# A nanobody against a Bacillota DUF3850 domain-containing protein

The starting design is a 120-residue nanobody with no dependable predicted position on its target, a DUF3850 domain-containing protein from Bacillota. All structures and binding outcomes here are computed predictions, not measurements.

Target sequence: MKEHSLKLRQPYYADVESGKKTFEIRKADRNYEVGDVLILEEVECANDLSYRFTGRNLLRRIVYITDFMQRAGYVVLGLEPYCDDYNVGSESLTTVDEVTAYDPHVDKV

Starting binder: DVQLVESGGGLVQPGGSLRLSCAASGDIFYIPTMGWYRQAPGKQRELVATILSGGLRRYADSVKGRFTISRDNAKNTVYLQMNSLRPEDTAVYYCNARVYNYDDTLGDYWGQGTLVTVSS

A model of the two together, with the target as the first chain:
């Protein structure tokens, strides 16, 4: 299981937070897999060239991946709320050893 | 570039406490994640705890209830309060941070490590 930190602009962040938006469309510049976790970092944009992190974030689990009818190199990630329980239904094992590098161009969706 | 500087390691008796600190400095726009990992002799490096910029904390099962991670976003500093220490907690503890640099790239940075020894 990998974790991916992604930027998410405030209007879309609010829609994910409320449960309205249950997906992300991202460049497949990293190895997204079903079961991986997205850490969605809220950003506030003053304009196209200027933004700041608000410090808020959300966790979502990837439960579905498709590139059907997407531009080459883009995927749709189907998401569910992620529970922060490292040990659900198994032995005491916690493995968050590595986070995949992020592409800044994708982070501006 | 980014530097992580750990402090607070040392020798302590079983049942004792230590507080580790790690300050990040350099080319830092934003730090989404800070954390602590540890590596005992002859073992793989393992996650101890992480804390997100929003305050969400996650712990390895072996340390839940005994260790507390916290961070000061204004100082770019992460802390690990280790209570009820056991001999099996003996390891080199490494600070880790995921950092957005000012050129909008995301890097993964590690400290040099600080030794914690729990022994009678």
């Amino acid at each position: 299981m990998k974790e991916h930190s992604l930027k998410l602009r405030q209007p879309y962040y609010a829609d994910v937070e409320s449960g309205k938006k249950t997906f992300e469309i991202r460049k497949a510049d990293r190895n997204y897999e079903v079961g991986d976790v997205l850490i969605l970092e809220e950003v506030e944009c003053a304009n196209d060239l200027s933004y700041r992190f608000t410090g808020r974030n959300l966790l979502r689990r990837i439960v579905y991946i498709t590139d059907f009818m997407q531009r080459a190199g883009y995927v749709v990630l189907g998401l569910e709320p992620y529970c922060d329980d490292y040990n659900v239904g198994s032995e005491s094992l916690t493995t968050v050893d590595e986070v995949t590098a992020y592409d800044p161009h994708v982070d501006k969706v | 570039d980014v530097q992580l500087v750990e402090s607070g390691g040392g020798l302590v008796q079983p049942g004792g406490s230590l507080r580790l600190s790690c300050a990040a400095s350099g080319d830092i726009f934003y730090i989404p994640t800070m954390g602590w990992y540890r590596q005992a002799p002859g073992k793989q490096r393992e996650l101890v705890a992480t804390i997100l910029s929003g305050g969400l904390r996650r712990y390895a099962d072996s340390v839940k209830g005994r260790f507390t991670i916290s961070r000061d976003n204004a100082k770019n500093t992460v802390y690990l309060q280790m209570n009820s220490l056991r001999p099996e907690d003996t390891a080199v503890y490494y600070c880790n941070a995921r950092v957005y640099n000012y050129d909008d790239t995301l890097g993964d940075y590690w400290g040099q490590g600080t030794l914690v020894t729990v022994s009678s």

Numbering is sequential along each chain and follows no antibody scheme. Edited residues are always the binder's.

## The binder's CDR loops

Step 1 makes Leu52Phe in CDR2 and Tyr100Leu in CDR3, and predicted affinity falls. One loop gains an aromatic ring and the other loses one, but neither design docks reliably enough for contacts to explain the result.

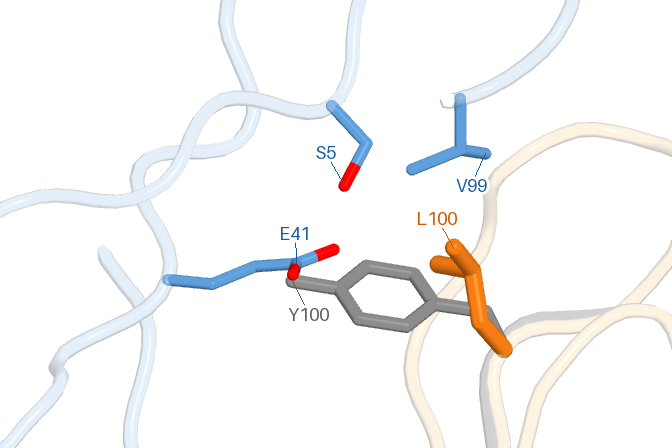
Tyr100Leu, with the old side chain gray, the new one orange, and target Ser5, Glu41 and Val99 blue. Each close-up shows one of several predicted models, with close polar atoms joined by dashes; the discussion ignores those that don't recur across predictions.

Step 2 tries Arg58Tyr in CDR2 and Asp104Lys in CDR3 on the starting design; the predicted effect is negative. The edits remove a positive charge and reverse a negative one, and the binder's placement stays uncertain.

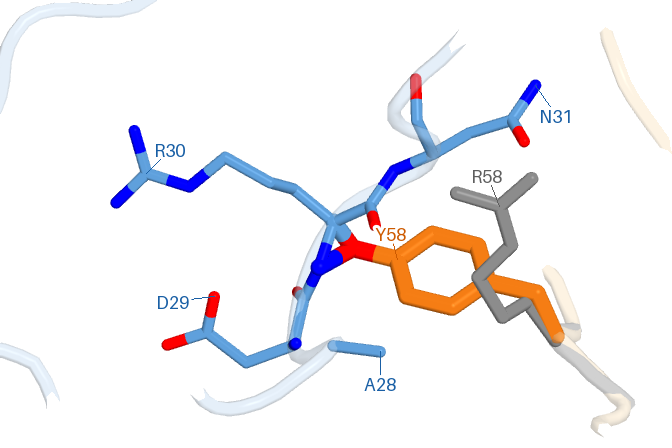
Arg58Tyr with target Ala28, Asp29, Arg30 and Asn31.

Step 3 combines Tyr30Phe in CDR1 with Leu52Ser and Ser53Ala in CDR2, and predicted affinity drops. Positions 30 and 53 lose their hydroxyls while 52 turns small and polar. There is no trustworthy interface to interpret.

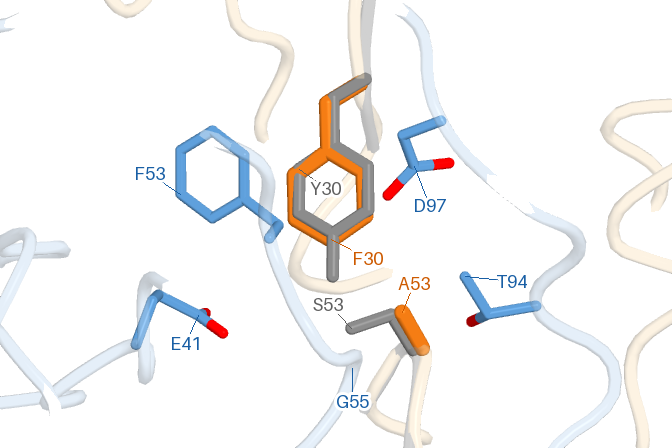
Tyr30Phe and Ser53Ala with target Glu41, Phe53 and Gly55.

In step 4, Leu52Phe, Asp104Thr and Leu106Asn have a negative predicted effect. CDR2 grows bulkier and CDR3 trades an acid and a hydrophobic side chain for neutral polar ones, without settling the pose.

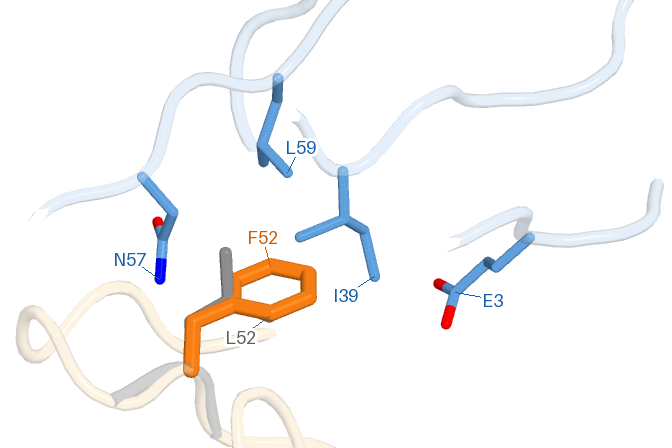
Leu52Phe with target Glu3, Ile39, Asn57 and Leu59.

Step 5 brings Pro32Leu in CDR1 with Arg98Lys and Asp104Gly in CDR3, and predicted affinity falls. Removing proline and adding glycine may loosen the loops, though no reliable contacts support that reading. The start remains the best design so far.

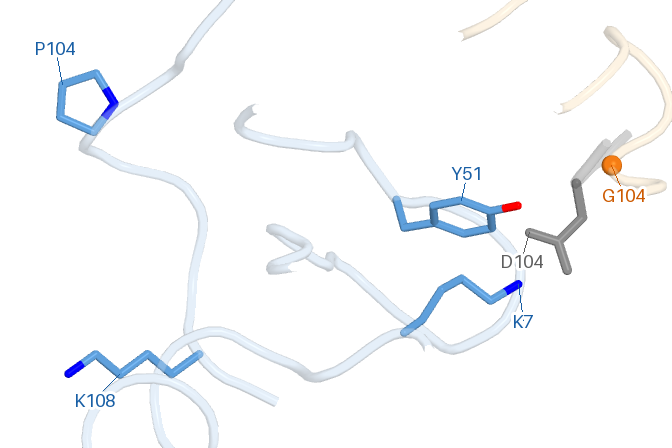
Asp104Gly with target Lys7 and Tyr51.

Step 6 makes Phe29Leu in CDR1 and Tyr100Trp in CDR3, and predicted affinity rises. A defined pose appears, with binder Leu29 against target Tyr51 and Phe53, and binder Trp100 against target Lys7 and Phe53. The broad indole plausibly suits this patch, where it can cover both an aromatic ring and a lysine's carbon chain, though neither edit is tested alone. Both are carried forward.

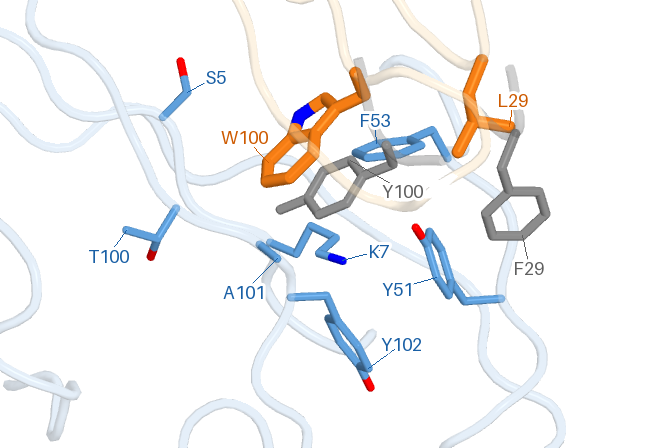
Tyr100Trp and Phe29Leu with target Ser5, Lys7, Tyr51 and Phe53.

## The face of the target's strands

With Pro32Tyr and Leu106Glu in step 7, predicted affinity falls sharply. Binder Pro32 previously rests on target Glu41, and binder Leu106 grazes target Ser5; afterwards the pose is unresolved. Tyrosine may be too large for proline's place, or the new carboxylate may be costly to bury.

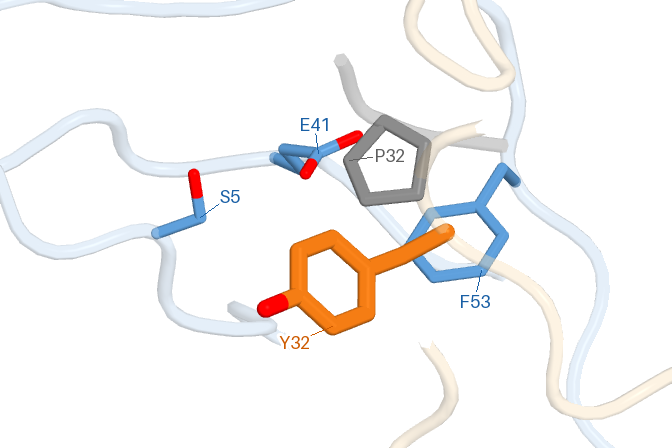
Pro32Tyr with target Ser5, Glu41 and Phe53.

Step 8 joins Pro32Asp, Arg57Thr in CDR2 and Trp100Tyr, with a strongly negative predicted effect. The binder no longer docks consistently. Aspartate would sit near target Glu41, inviting repulsion, and tyrosine offers target Lys7 and Phe53 less surface than tryptophan. Binder Arg57 only brushes target Tyr86 beforehand, but its share cannot be separated.

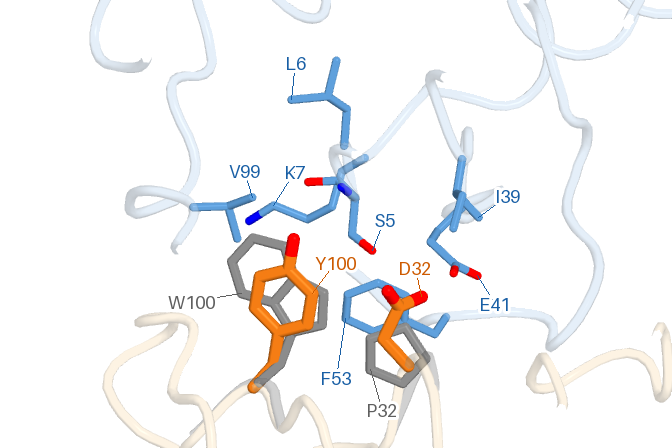
Trp100Tyr and Pro32Asp with target Lys7, Glu41 and Phe53.

Step 9 makes Gly54Ile in CDR2, Arg58Glu and Arg98Asp, and predicted affinity drops steeply. In the best design so far, binder Arg58 forms a salt bridge with target Glu3, binder Arg98 hydrogen-bonds to target Ser5, and binder Gly54 lightly touches target Gly55 and Asn57. The variant has no settled pose. Placing an acid opposite target Glu3 is one likely cause.

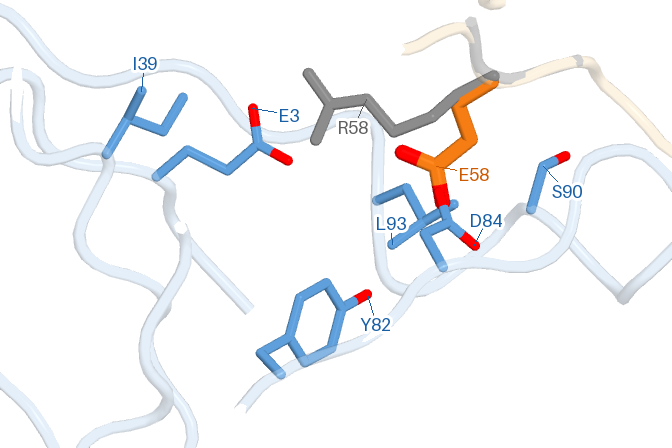
Arg58Glu with target Glu3, Ile39 and Asp84.

For Trp100Tyr and Asp108Lys in step 10, the predicted effect is negative. The pose becomes uncertain. Binder Asp108 in CDR3 has no lasting target contact, so suspicion falls on losing the indole against target Lys7 and Phe53, although the charge reversal could act indirectly.

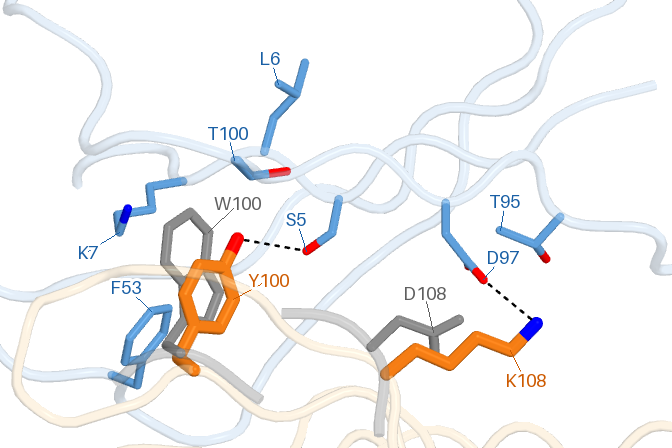
Trp100Tyr and Asp108Lys with target Ser5, Leu6, Lys7 and Phe53.

Step 11 edits CDR3 with Asp104Leu and Gly107Asp; predicted affinity falls a long way. Binder Asp104 makes a salt bridge to target Lys7 and a hydrogen bond to target Tyr51. A leucine side chain can supply neither, and the docking loses definition. Binder Gly107 has no regular partner, but replacing it could distort the loop.

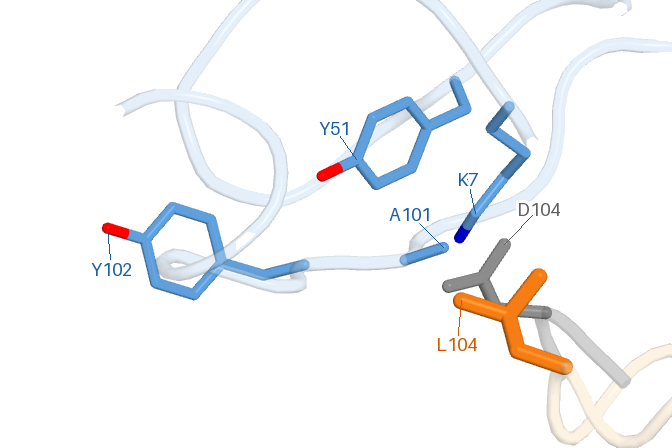
Asp104Leu with target Lys7 and Tyr51.

In step 12, Arg98Thr and Asp104Ile have a large negative predicted effect. The side chains that bond to target Ser5, Lys7 and Tyr51 are gone, as is any reliable placement. Together with step 11, this suggests that a hydrophobic residue at binder position 104 is a poor match for its polar partners.

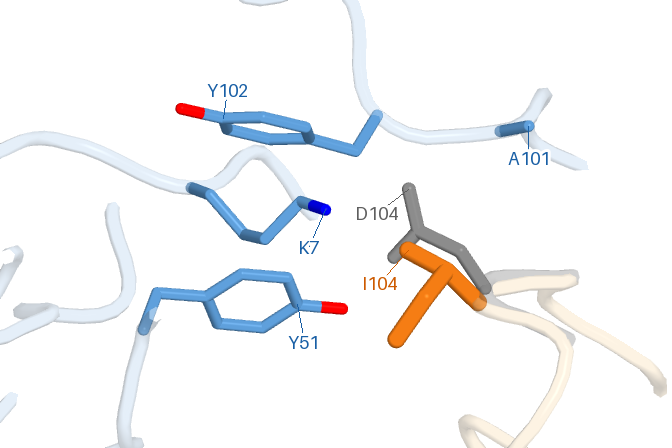
Asp104Ile with target Lys7 and Tyr51.

## CDR2 and its surroundings

Step 13 combines Leu29Asn, Gly54Asn and Arg57Tyr, and the predicted effect is positive. The binder shifts. Its Asn54 hydrogen-bonds to target Asn57, which glycine only skims. Its Tyr57 lies against target Asn87 and bonds to it backbone to backbone, replacing arginine's faint contact with target Tyr86. Binder Asn29 keeps target Phe53 but gives up Tyr51.

Elsewhere, binder Pro32, Leu52 and Leu56 gain packing against target Ser5, Tyr86 and Val88 respectively, while binder Ser53 loses its hydrogen bonds to target Glu41 and Asn57. Closer engagement of the target loop around Asn87 may outweigh these losses. This variant becomes the best design so far.

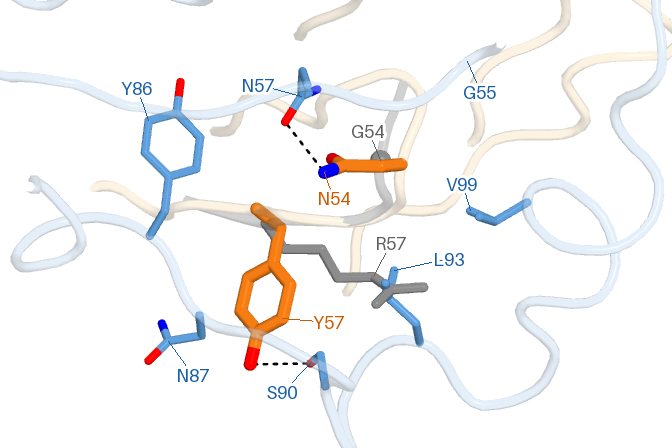
Arg57Tyr and Gly54Asn with target Gly55, Asn57, Tyr86 and Asn87.

Step 14 tries Leu52Asp, Arg58Leu and Leu106Val, and predicted affinity falls heavily. Before the edits, binder Leu52 nestles among target Ile39, Leu59 and Tyr86. Binder Arg58 pairs with target Glu3 and leans on Asp85 and Tyr86, while binder Leu106 covers target Ser5. No dependable pose survives, plausibly because a charge enters a hydrophobic patch just as the salt bridge is removed.

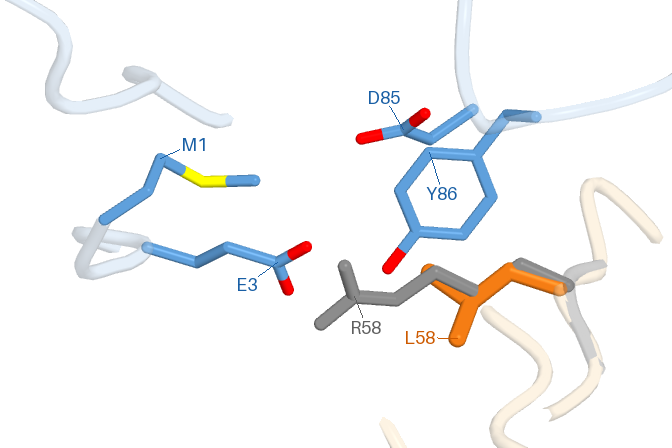
Arg58Leu with target Met1, Glu3, Asp85 and Tyr86.

With Asn29Phe, Thr33Val in CDR1 and Tyr57Arg in step 15, predicted affinity rises. Binder Phe29 reaches target Tyr51 as well as Phe53, a reasonable fit of a ring to an aromatic surface. Binder Val33 keeps threonine's light touch on target Ile39 and also grazes Ser5. Binder Arg57 retains the backbone bond to target Asn87, while its packing moves to Gly89.

As the pose adjusts, binder Pro32 meets target Glu41, and binder Arg98 hydrogen-bonds to target Ser5. Binder Trp100 exchanges a hydrogen bond to that serine for packing. Binder Tyr30 and Asp104 stop packing against target Gly55 and Tyr51 respectively. No single edit can take the credit, and all three are kept.

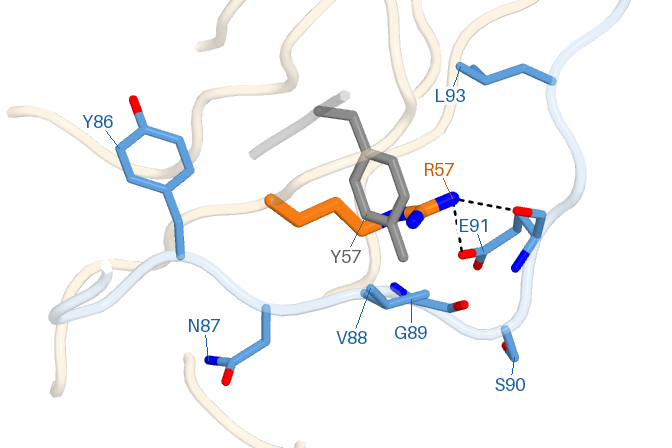
Tyr57Arg with target Tyr86, Asn87, Val88 and Gly89.

Step 16 makes Val33Ile, Arg57Lys and Arg58Tyr; the predicted effect is negative. In a shifted pose, binder Ile33 sits more fully on target Ile39, and binder Lys57 preserves arginine's contacts. Binder Tyr58 still lies against target Asp85 and Tyr86 but cannot form the salt bridge with Glu3, which seems the likeliest cost.

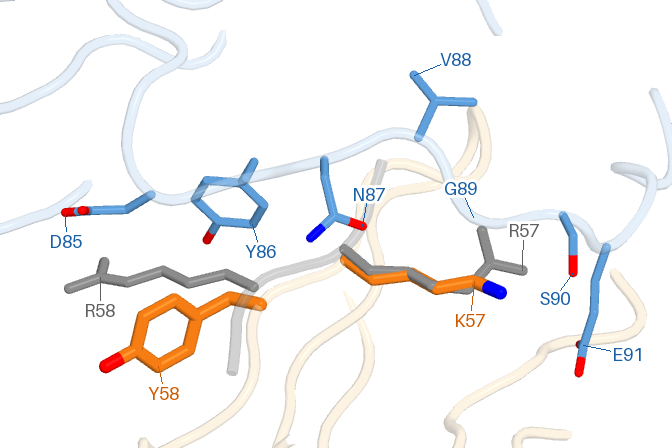
Arg57Lys and Arg58Tyr with target Asp85, Tyr86, Asn87 and Gly89.

Step 17 combines Gly55Glu in CDR2, Arg57Tyr and Arg98Ile, and predicted affinity falls. Binder Glu55 merely brushes target Asn87, losing glycine's light contact with Leu93. Binder Tyr57 keeps the backbone bond, spreads over target Asn87, Gly89 and Ser90, and hydrogen-bonds to the Gly89 backbone. Binder Ile98, however, loses arginine's bond to target Ser5 and finds no stable partner.

The pose moves, restoring binder Trp100's hydrogen bond to target Ser5 and binder Asp104's packing against target Tyr51. Meanwhile binder Tyr30 and Pro32 let go of target Glu41. The losses along the strands appear to outweigh the gains, and the edits are dropped.

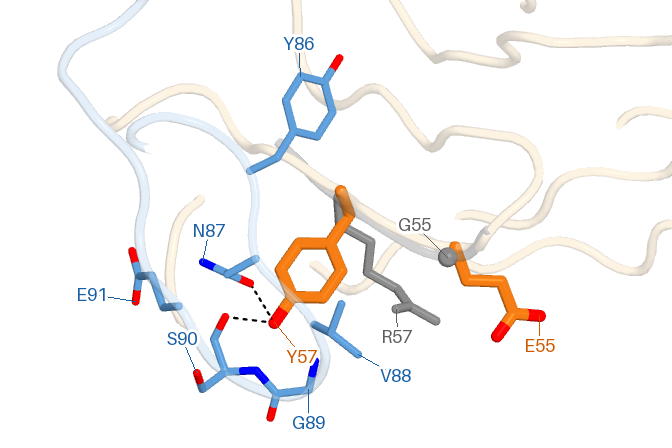
Arg57Tyr and Gly55Glu with target Asn87, Gly89 and Ser90.

## The whole interface

The best design overall comes from step 15. Its predicted affinity is far above the start's, and its interface is modelled with moderate confidence. Positions 29 and 57 have returned to their original residues, leaving Thr33Val, Gly54Asn and Tyr100Trp as the net edits.

Final binder: DVQLVESGGGLVQPGGSLRLSCAASGDIFYIPVMGWYRQAPGKQRELVATILSNGLRRYADSVKGRFTISRDNAKNTVYLQMNSLRPEDTAVYYCNARVWNYDDTLGDYWGQGTLVTVSS

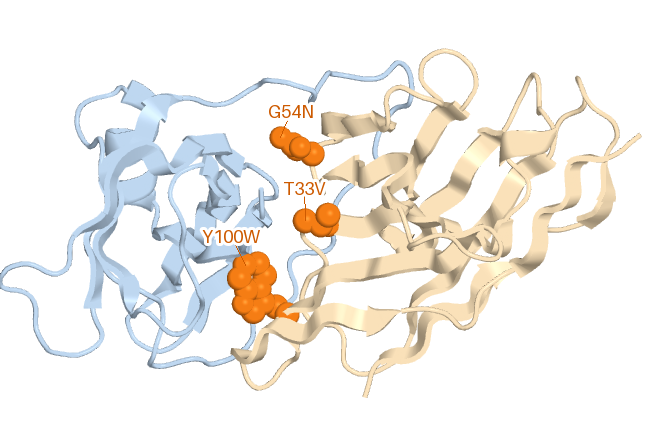
The final complex, with the target pale blue, the binder pale orange, and side chains that differ from the start as orange spheres.

The predictions favor a binder that covers target Phe53 and its neighbors with aromatic side chains: tryptophan at 100, supported by Phe29 and Tyr30. They also favor a compact Pro32 beside target Glu41 and a hydrophobic Leu52 against target Ile39, Leu59 and Tyr86.

Around this packing, the favored polar pairs are binder Arg58 with target Glu3, binder Asp104 with target Lys7 and Tyr51, binder Arg98 with target Ser5, and binder Asn54 with target Asn57. Binder position 57 holds target Asn87 through the backbone, a contact that arginine, lysine and tyrosine can all keep.

Because every step changes several residues, each preference is an inference. Within that limit, the predictions favor avoiding acids at binder positions 32 and 52, hydrophobic residues at 104, smaller side chains at 100, and the loss of arginine at 58 or 98.